# Designing a minibinder against Rickettsiales FliS

The binder covers a largely helical face of the flagellar biosynthesis protein FliS from an unclassified Rickettsiales bacterium. This surface mixes aromatic and aliphatic side chains with lysines and arginines, and takes in a loop bearing phenylalanine and aspartate. The binder is a helical miniprotein of 94 residues.

Target sequence: MNFNKAKKEYQKTEISSNATKSAMELVEIMAKELNKSMGIVVNCLRNKEISKKRSKHFSRALMIIYTLQTTLDFDKGEDLAVKLFQFYEFCRKQLIKGVTQNIPDCVSKAIDTINQVFNDEKSKDGKPQEV

Starting binder: DKEELIMVAKILDEDYDEDDDVDELIDIVKMKNKLIASLGEKSVKYAIKILKERIKFLKENGLDKGPKLAKFIKAFEKSLKFAEDKLKKIKKKK

Predicted complex (target, then binder):
Amino acid sequence: MNFNKAKKEYQKTEISSNATKSAMELVEIMAKELNKSMGIVVNCLRNKEISKKRSKHFSRALMIIYTLQTTLDFDKGEDLAVKLFQFYEFCRKQLIKGVTQNIPDCVSKAIDTINQVFNDEKSKDGKPQEV
Amino acid sequence: DKEELIMVAKILDEDYDEDDDVDELIDIVKMKNKLIASLGEKSVKYAIKILKERIKFLKENGLDKGPKLAKFIKAFEKSLKFAEDKLKKIKKKK
């Protein structure tokens, strides 16, 4: 039996198990992936790098933002869903402005804000964070 | 705003690589469909509205002809179909 094949089957099982997790956990995974792509865009902008790497991660970031906006739960989330929609709209506008006008600080601001929204939630359960 | 979105579309298509992004787009679409499956009627209707608006904007401005944006629109259309089917199932239930 091929050991690499068995390893891939185990990883697929983990992905399937993660797929049954709560919608909030999936949103957190997508938010981390969004920050990863936006961070790469920031580096490309600051290095004045016009490349397929910038275009790839710009498009990936936009796709993730659209996914987050179109999967909000207004039925259960009510006011939180409205605030998250407005927040994702802010992230989208900062990302677009930063790339089209070459202002990497716009994208960095969106990254920092995402970290505040999602990392504060994790730190609340684990250990207190300094105010 | 409209002019900025047209510039976004041009940037996305300028450095297109045929093999680029395909697997990652598929993974994002799968994750999106799982999230949509957990939504109630109000949320699914809103998702349909947003997806339709995005697809309409790209097509009306001729931005659906670029190689990368055509793949994005195809992914959006898949998500729209999934959301419309979800809405039909909710309405059949009552």

All structures here are computed, and each change in binding is a model's prediction for that mutant's interface, not a measurement. Each mutant is built on and compared with the baseline, the best design up to that point. Replacements are always in the binder.

## The edges at target I96 and R60

E4T+E24L alters two glutamates: E4 in helix 1 rests on target I96, and E24 in helix 2 forms a salt bridge with target R60. If the binder takes on this pair, its engagement with the target will likely be impaired. The model finds no reliable pose. Losing the salt bridge is a plausible cause, though either replacement could contribute.

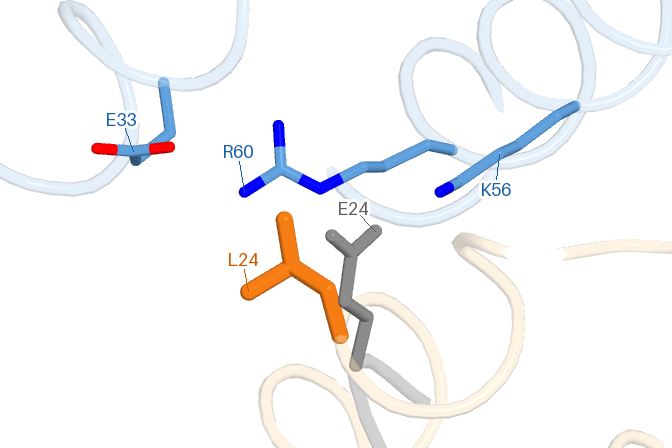
E24L, laid onto the baseline pose, near target E33, K56 and R60, with the old side chain gray, the new one orange and target residues blue. These views use one predicted model apiece and draw its polar contacts as dashes; some don't hold up in repeat predictions, and the text doesn't count them.

E4I+K34Y changes the glutamate on target I96 along with a helix 2 lysine that has no steady partner. With these replacements, the predicted association seems to deteriorate. The pose is uncertain, so contacts cannot explain why an isoleucine beside a hydrophobic target residue brings no net benefit.

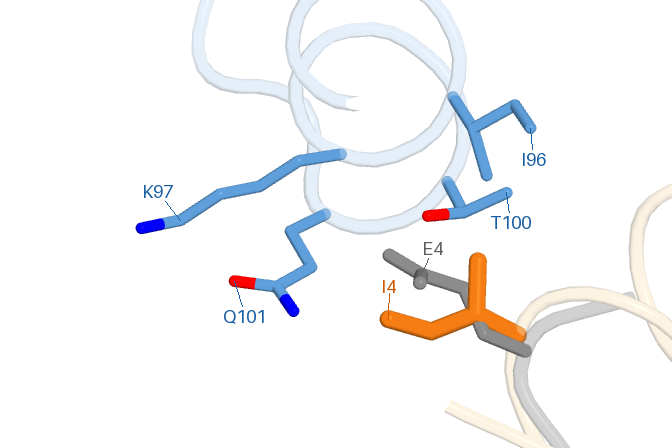
E4I near target I96, K97, T100 and Q101.

## The helical face and the loop at target F74

Y46F removes the hydroxyl from a helix 3 ring lying against target F74 and F85. This change increases the binder's predicted affinity, and F46 enters the baseline. The ring keeps the same partners. A purely nonpolar ring probably suits this aromatic patch because it has no hydroxyl to strip of water.

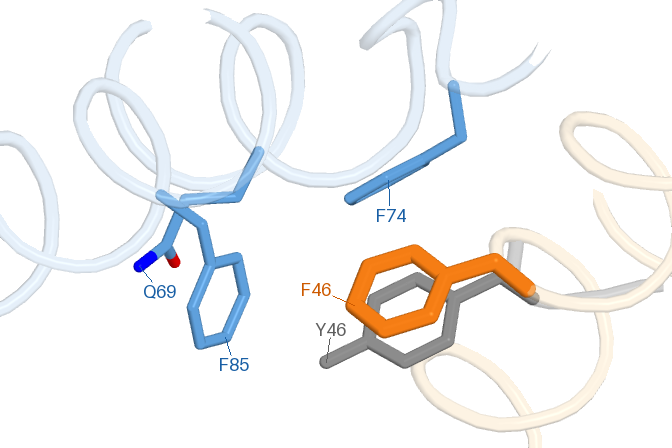
Y46F among target Q69, F74 and F85.

I28D+L35A replaces two hydrophobic residues of helix 2: I28 touches target M63 and T67, and L35 touches target A23, L26 and T71. The pair is predicted to be affinity-reducing, and no dependable pose emerges. Aspartate would put a charge against methionine and alanine would leave a gap, so both are suspects.

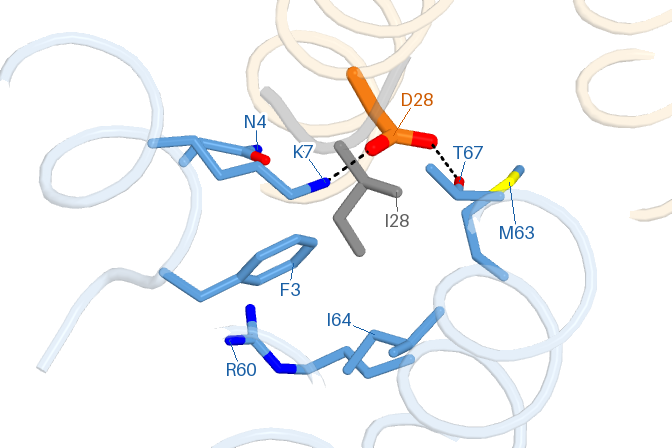
I28D with nearby target residues, including R60, M63, I64 and T67.

E4L+E24I swaps the glutamates at target I96 and R60 for aliphatic residues. If the binder takes on both, its engagement will likely be severely impaired. The model cannot place it with confidence. As with E4T+E24L, the binder loses negative charge, including the partner of target R60, which may account for the result.

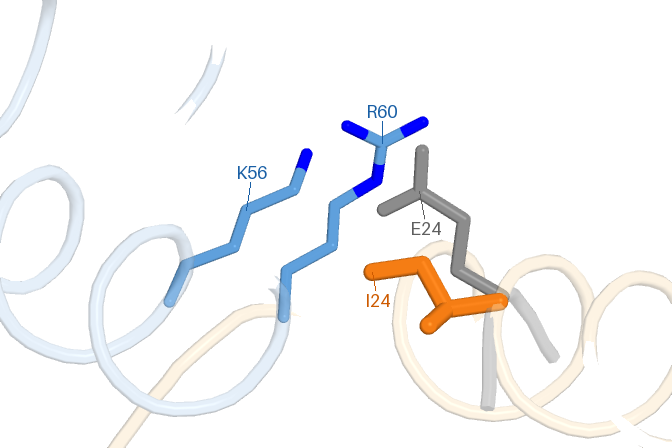
E24I beside target K56 and R60.

G40S adds a side chain in the loop before helix 3, where the glycine backbone hydrogen-bonds to target D75. With G40S, the modelled association seems to weaken, and the pose becomes unreliable. The turn may need a backbone shape that glycine adopts easily, or may lack room for serine.

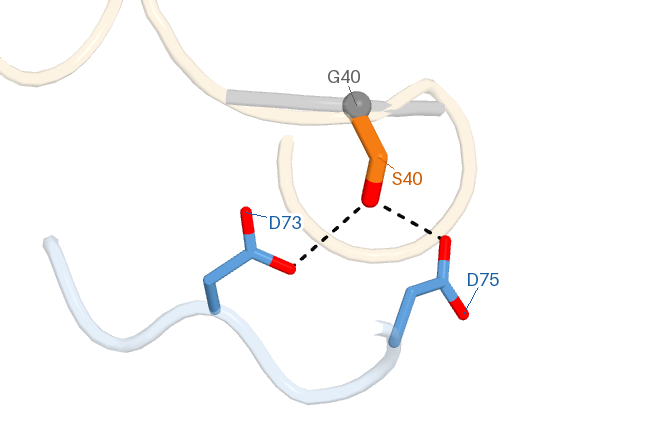
G40S beside target D73 and D75.

## Charged positions around the interface

K74E+K78V replaces two helix 4 lysines, neither in steady contact with the target. The change raises predicted affinity, and both replacements are carried forward. The new residues also stay clear of the target, but binder L12 gains target L62, M31 gains target I29, and L35 gains target V27. The effect is presumably indirect, perhaps through helix packing or less positive charge near a basic surface.

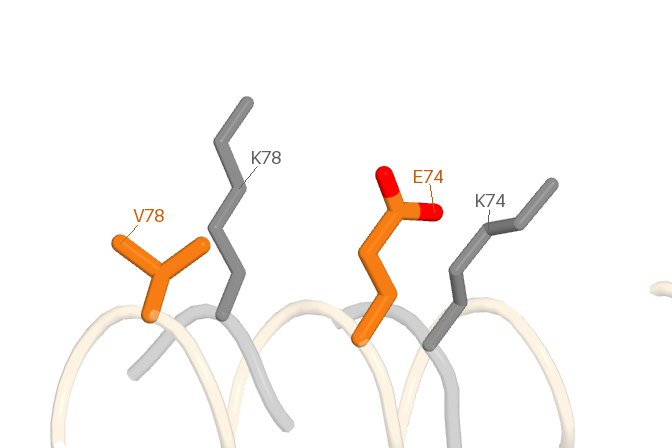
K74E and K78V, with no target residue close enough to be drawn.

D17E+R54T lengthens a loop aspartate paired with target K52 and shortens a helix 3 arginine. That arginine lies on target Y66, hydrogen-bonds to target Q69 and pairs with target E89, though target R92 is also close. The predicted effect is affinity-reducing. E17 keeps its salt bridge, while T54 packs against and hydrogen-bonds to target Y66 but reaches neither Q69 nor E89. The arginine's lost reach is the likelier cause.

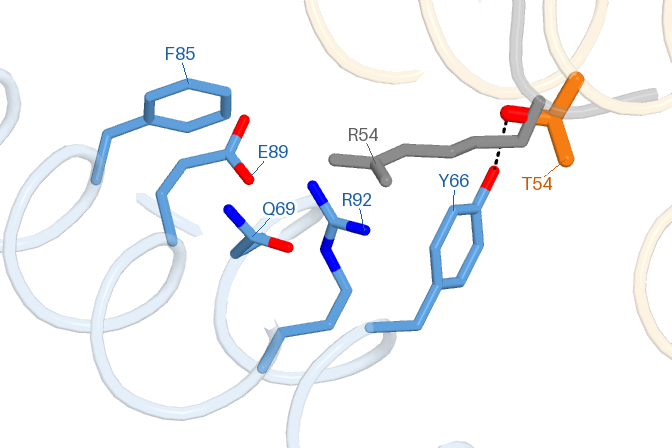
R54T among target Y66, Q69, F85, E89 and R92.

I28V+E41I trims the isoleucine on target M63 and I64 and replaces a helix 3 glutamate that only grazes target D75. If the binder adopts these, its engagement will likely be greatly impaired. V28 touches target F3 and M63 but loses I64, and I41 remains marginal. Helix 1 contacts also rearrange, with binder I11 leaving target V99 and L12 leaving target L62. Valine may underfill its site, although these modest changes do not clearly explain so large a drop.

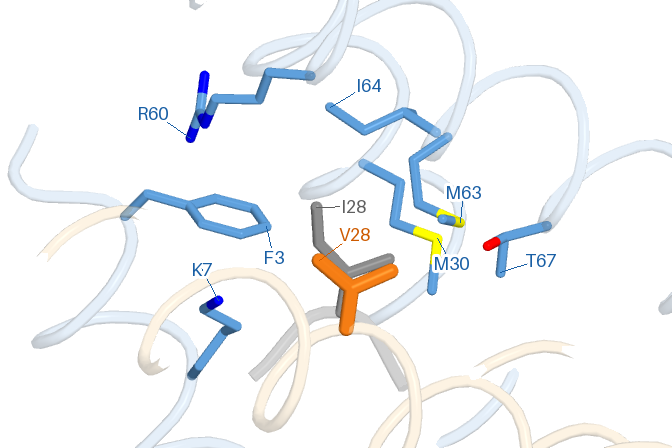
I28V with nearby target residues, including F3, M63 and I64.

E24P+E41R replaces the salt-bridge partner of target R60 and reverses the charge at the fringe of target D75. With this pair, the predicted association seems to deteriorate. P24 touches target R60 without a charge to offer, and R41 forms no salt bridge with target D75. Proline may also disturb helix 2, but the loss of the acid is what this mutant shares with E24L and E24I.

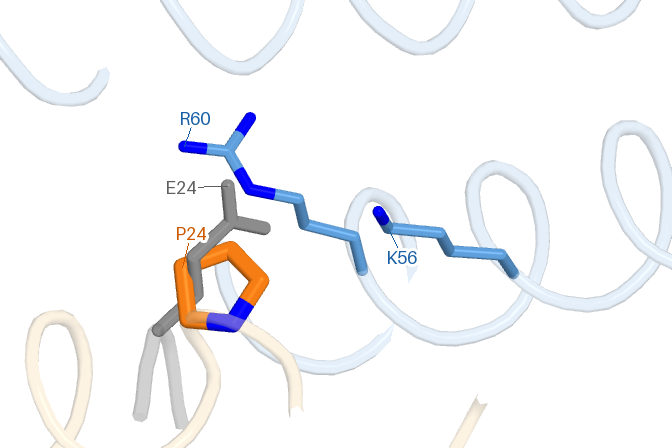
E24P beside target K56 and R60.

## The surface from target S59 to E78

I28Y+K42Y puts tyrosines in place of the isoleucine on target M63 and I64 and a helix 3 lysine. That lysine lies on target F74, pairs with target E78 and bonds through its backbone to target D75. The change lowers predicted affinity. Y28 keeps both neighbors and adds a hydrogen bond to target R60, while Y42 retains only target F74. The polar links lost at 42 may outweigh the gain, or the ring at 28 may fit poorly.

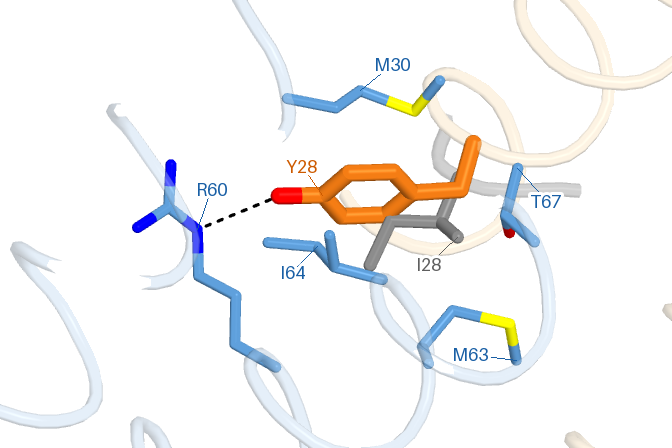
I28Y among target M30, R60, M63, I64 and T67.

L35K+F76L changes the leucine on target A23, L26, V27 and T71, and a helix 4 phenylalanine on target M63 and Y66. The model classes the pair as affinity-reducing. K35 keeps target A23 and T71, bonding to the latter's backbone, but loses L26 and V27. L76 has no steady contact. Both positions give up nonpolar packing, which a hydrogen bond apparently cannot repay.

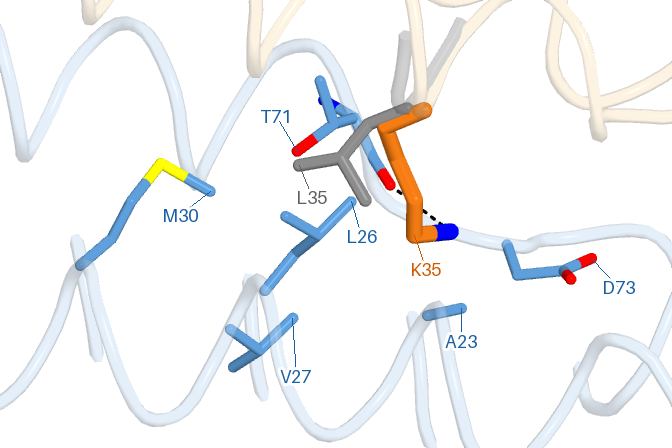
L35K among target A23, L26, V27, M30, T71 and D73.

D23E+F72Y lengthens a helix 2 aspartate with no steady partner and adds a hydroxyl to the helix 4 ring on target S59, M63 and Y66. If the binder takes on this pair, its engagement will likely be weakened. E23 still makes no lasting contact. Y72 hydrogen-bonds to target S59 but leaves Y66, and binder L25 loses target M63. The new bond may come at the expense of hydrophobic packing.

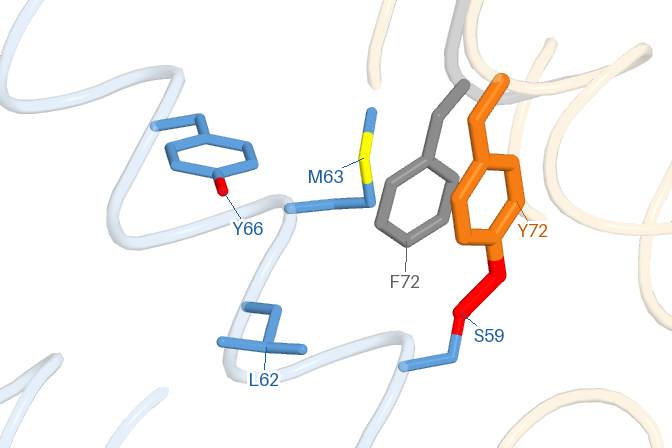
F72Y among target S59, L62, M63 and Y66.

L35Q+S43Y alters the leucine around target L26 and V27 and a helix 3 serine that hydrogen-bonds to target D73, D75 and the backbone of that loop. With these replacements, the modelled association seems to deteriorate sharply. No trustworthy pose remains. Glutamine is polar for the leucine's site, and tyrosine is probably too bulky to reproduce the serine's close bonds.

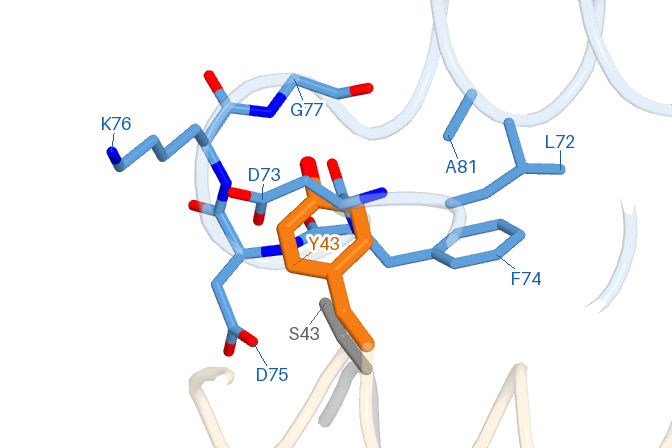
S43Y, laid onto the baseline pose, beside target L72 through G77 and A81.

K68E+F72L changes two helix 4 residues: K68 touches target S59, and F72 spans target S59, M63 and Y66. The change greatly decreases predicted affinity. The binder shifts position, E68 only brushes target S59, and L72 keeps just target M63. Binder L12 and D15 also lose target L62 and K52, respectively. The phenyl ring may brace the pose, though the charge reversal could share the blame.

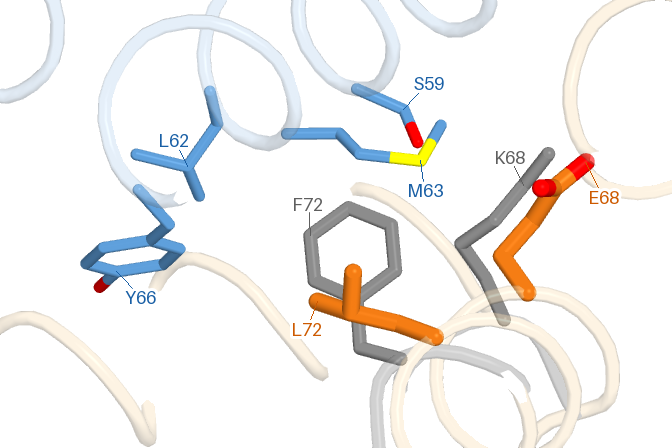
K68E and F72L near target S59, L62, M63 and Y66.

## The rim at target T67 and K52

K32R+K34Q replaces helix 2 lysines that touch target T67 and N18, respectively. The pair is predicted to be affinity-enhancing and joins the baseline. R32 adds a hydrogen bond to target T67, Q34 lies against target L26, and binder A47 picks up target T70. The new bond or the neutral side chain beside a leucine could each help.

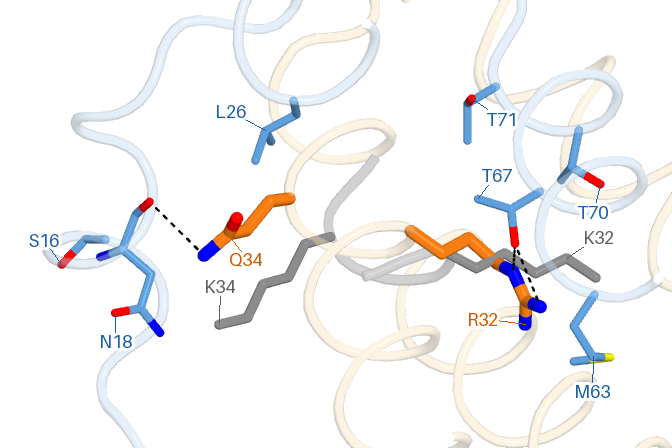
K32R and K34Q with nearby target residues, including N18, L26, T67 and T70.

E24D+R32M shortens the glutamate paired with target K56 and R60 and replaces the arginine bonded to target T67. If the binder takes on both, its engagement will likely be enhanced, so both are kept. D24 holds the salt bridge to target R60, M32 rests on target T67 without a hydrogen bond, and binder F72 gains target L62. The arginine's bond thus looks dispensable. Unlike the other replacements at 24, aspartate preserves the negative charge, which probably matters more than length.

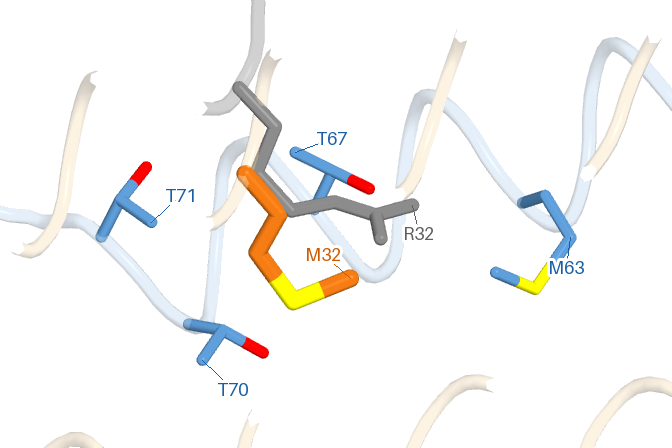
R32M among target M63, T67, T70 and T71.

D15H+K68M replaces a loop aspartate touching target K52 and the lysine on target S59. With this pair, the predicted association seems to improve, and the mutant becomes the baseline. H15 spreads over target I50, S51 and K52 and forms a backbone hydrogen bond with K52, while M68 scarcely reaches target S59. Binder D24 regains its salt bridge to target K56, though I11 and L12 lose backbone bonds to target S55. The histidine's broader contact is the likelier source of the gain, but it is not tested alone.

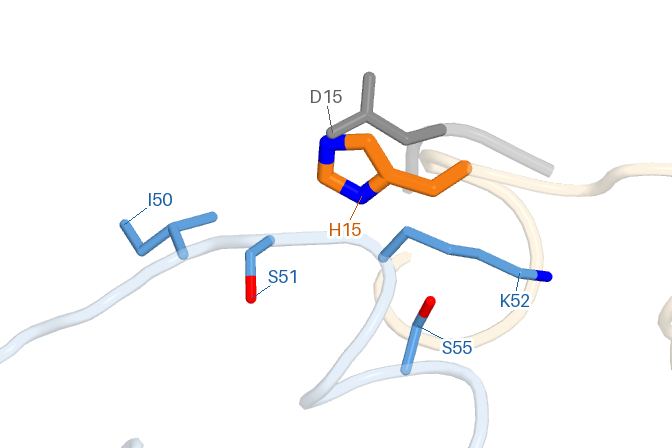
D15H beside target I50, S51, K52 and S55.

## What FliS wants from a binder

The best design combines D15H+E24D+K32M+K34Q+Y46F+K68M+K74E+K78V. It has a confidently modelled interface and is predicted to bind far better than the starting design.

Final binder: DKEELIMVAKILDEHYDEDDDVDDLIDIVKMMNQLIASLGEKSVKFAIKILKERIKFLKENGLDKGPMLAKFIEAFEVSLKFAEDKLKKIKKKK

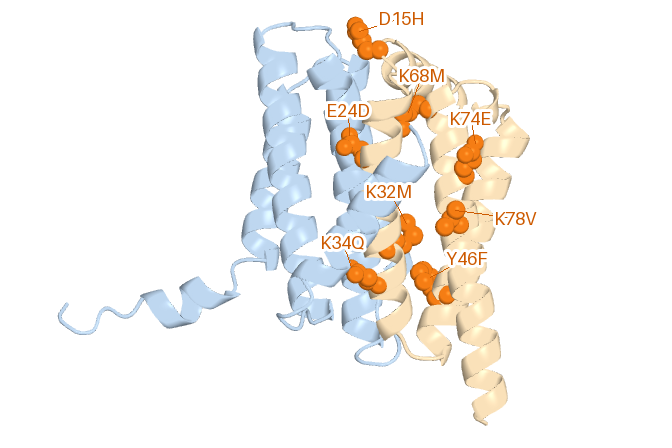
The final complex, with the target pale blue, the binder pale orange and the side chains that differ from the start as orange spheres.

The predictions favor well-fitted nonpolar side chains across the center. Binder I28 covers target M63 and I64, L35 fills the site at target A23, L26, V27 and T71, and F72 and F76 lie on target M63 and Y66. F46 suits target F74 and F85 better than tyrosine does. Binder V8, I11 and L12 cover target F58, though they are never varied.

At the target's D73 to D75 loop, the predictions favor small residues, G40 and S43, with K42 reaching target E78. Elsewhere they favor an acid at binder 24 facing target K56 and R60, a long polar R54 reaching target Q69, and histidine at 15 over target I50 to K52. Methionine at 32, glutamine at 34 and the removal of helix 4 lysines accompany predicted gains, while every mutant lacking E4 fares worse.

The changes to avoid are shrinking the central hydrophobic residues or making them polar, crowding the loop contact, and removing the acid at 24. New hydrogen bonds do not rescue mutants that give up packing or salt bridges. Only Y46F and G40S are tested singly, so the other preferences are inferences from paired replacements and modelled contacts.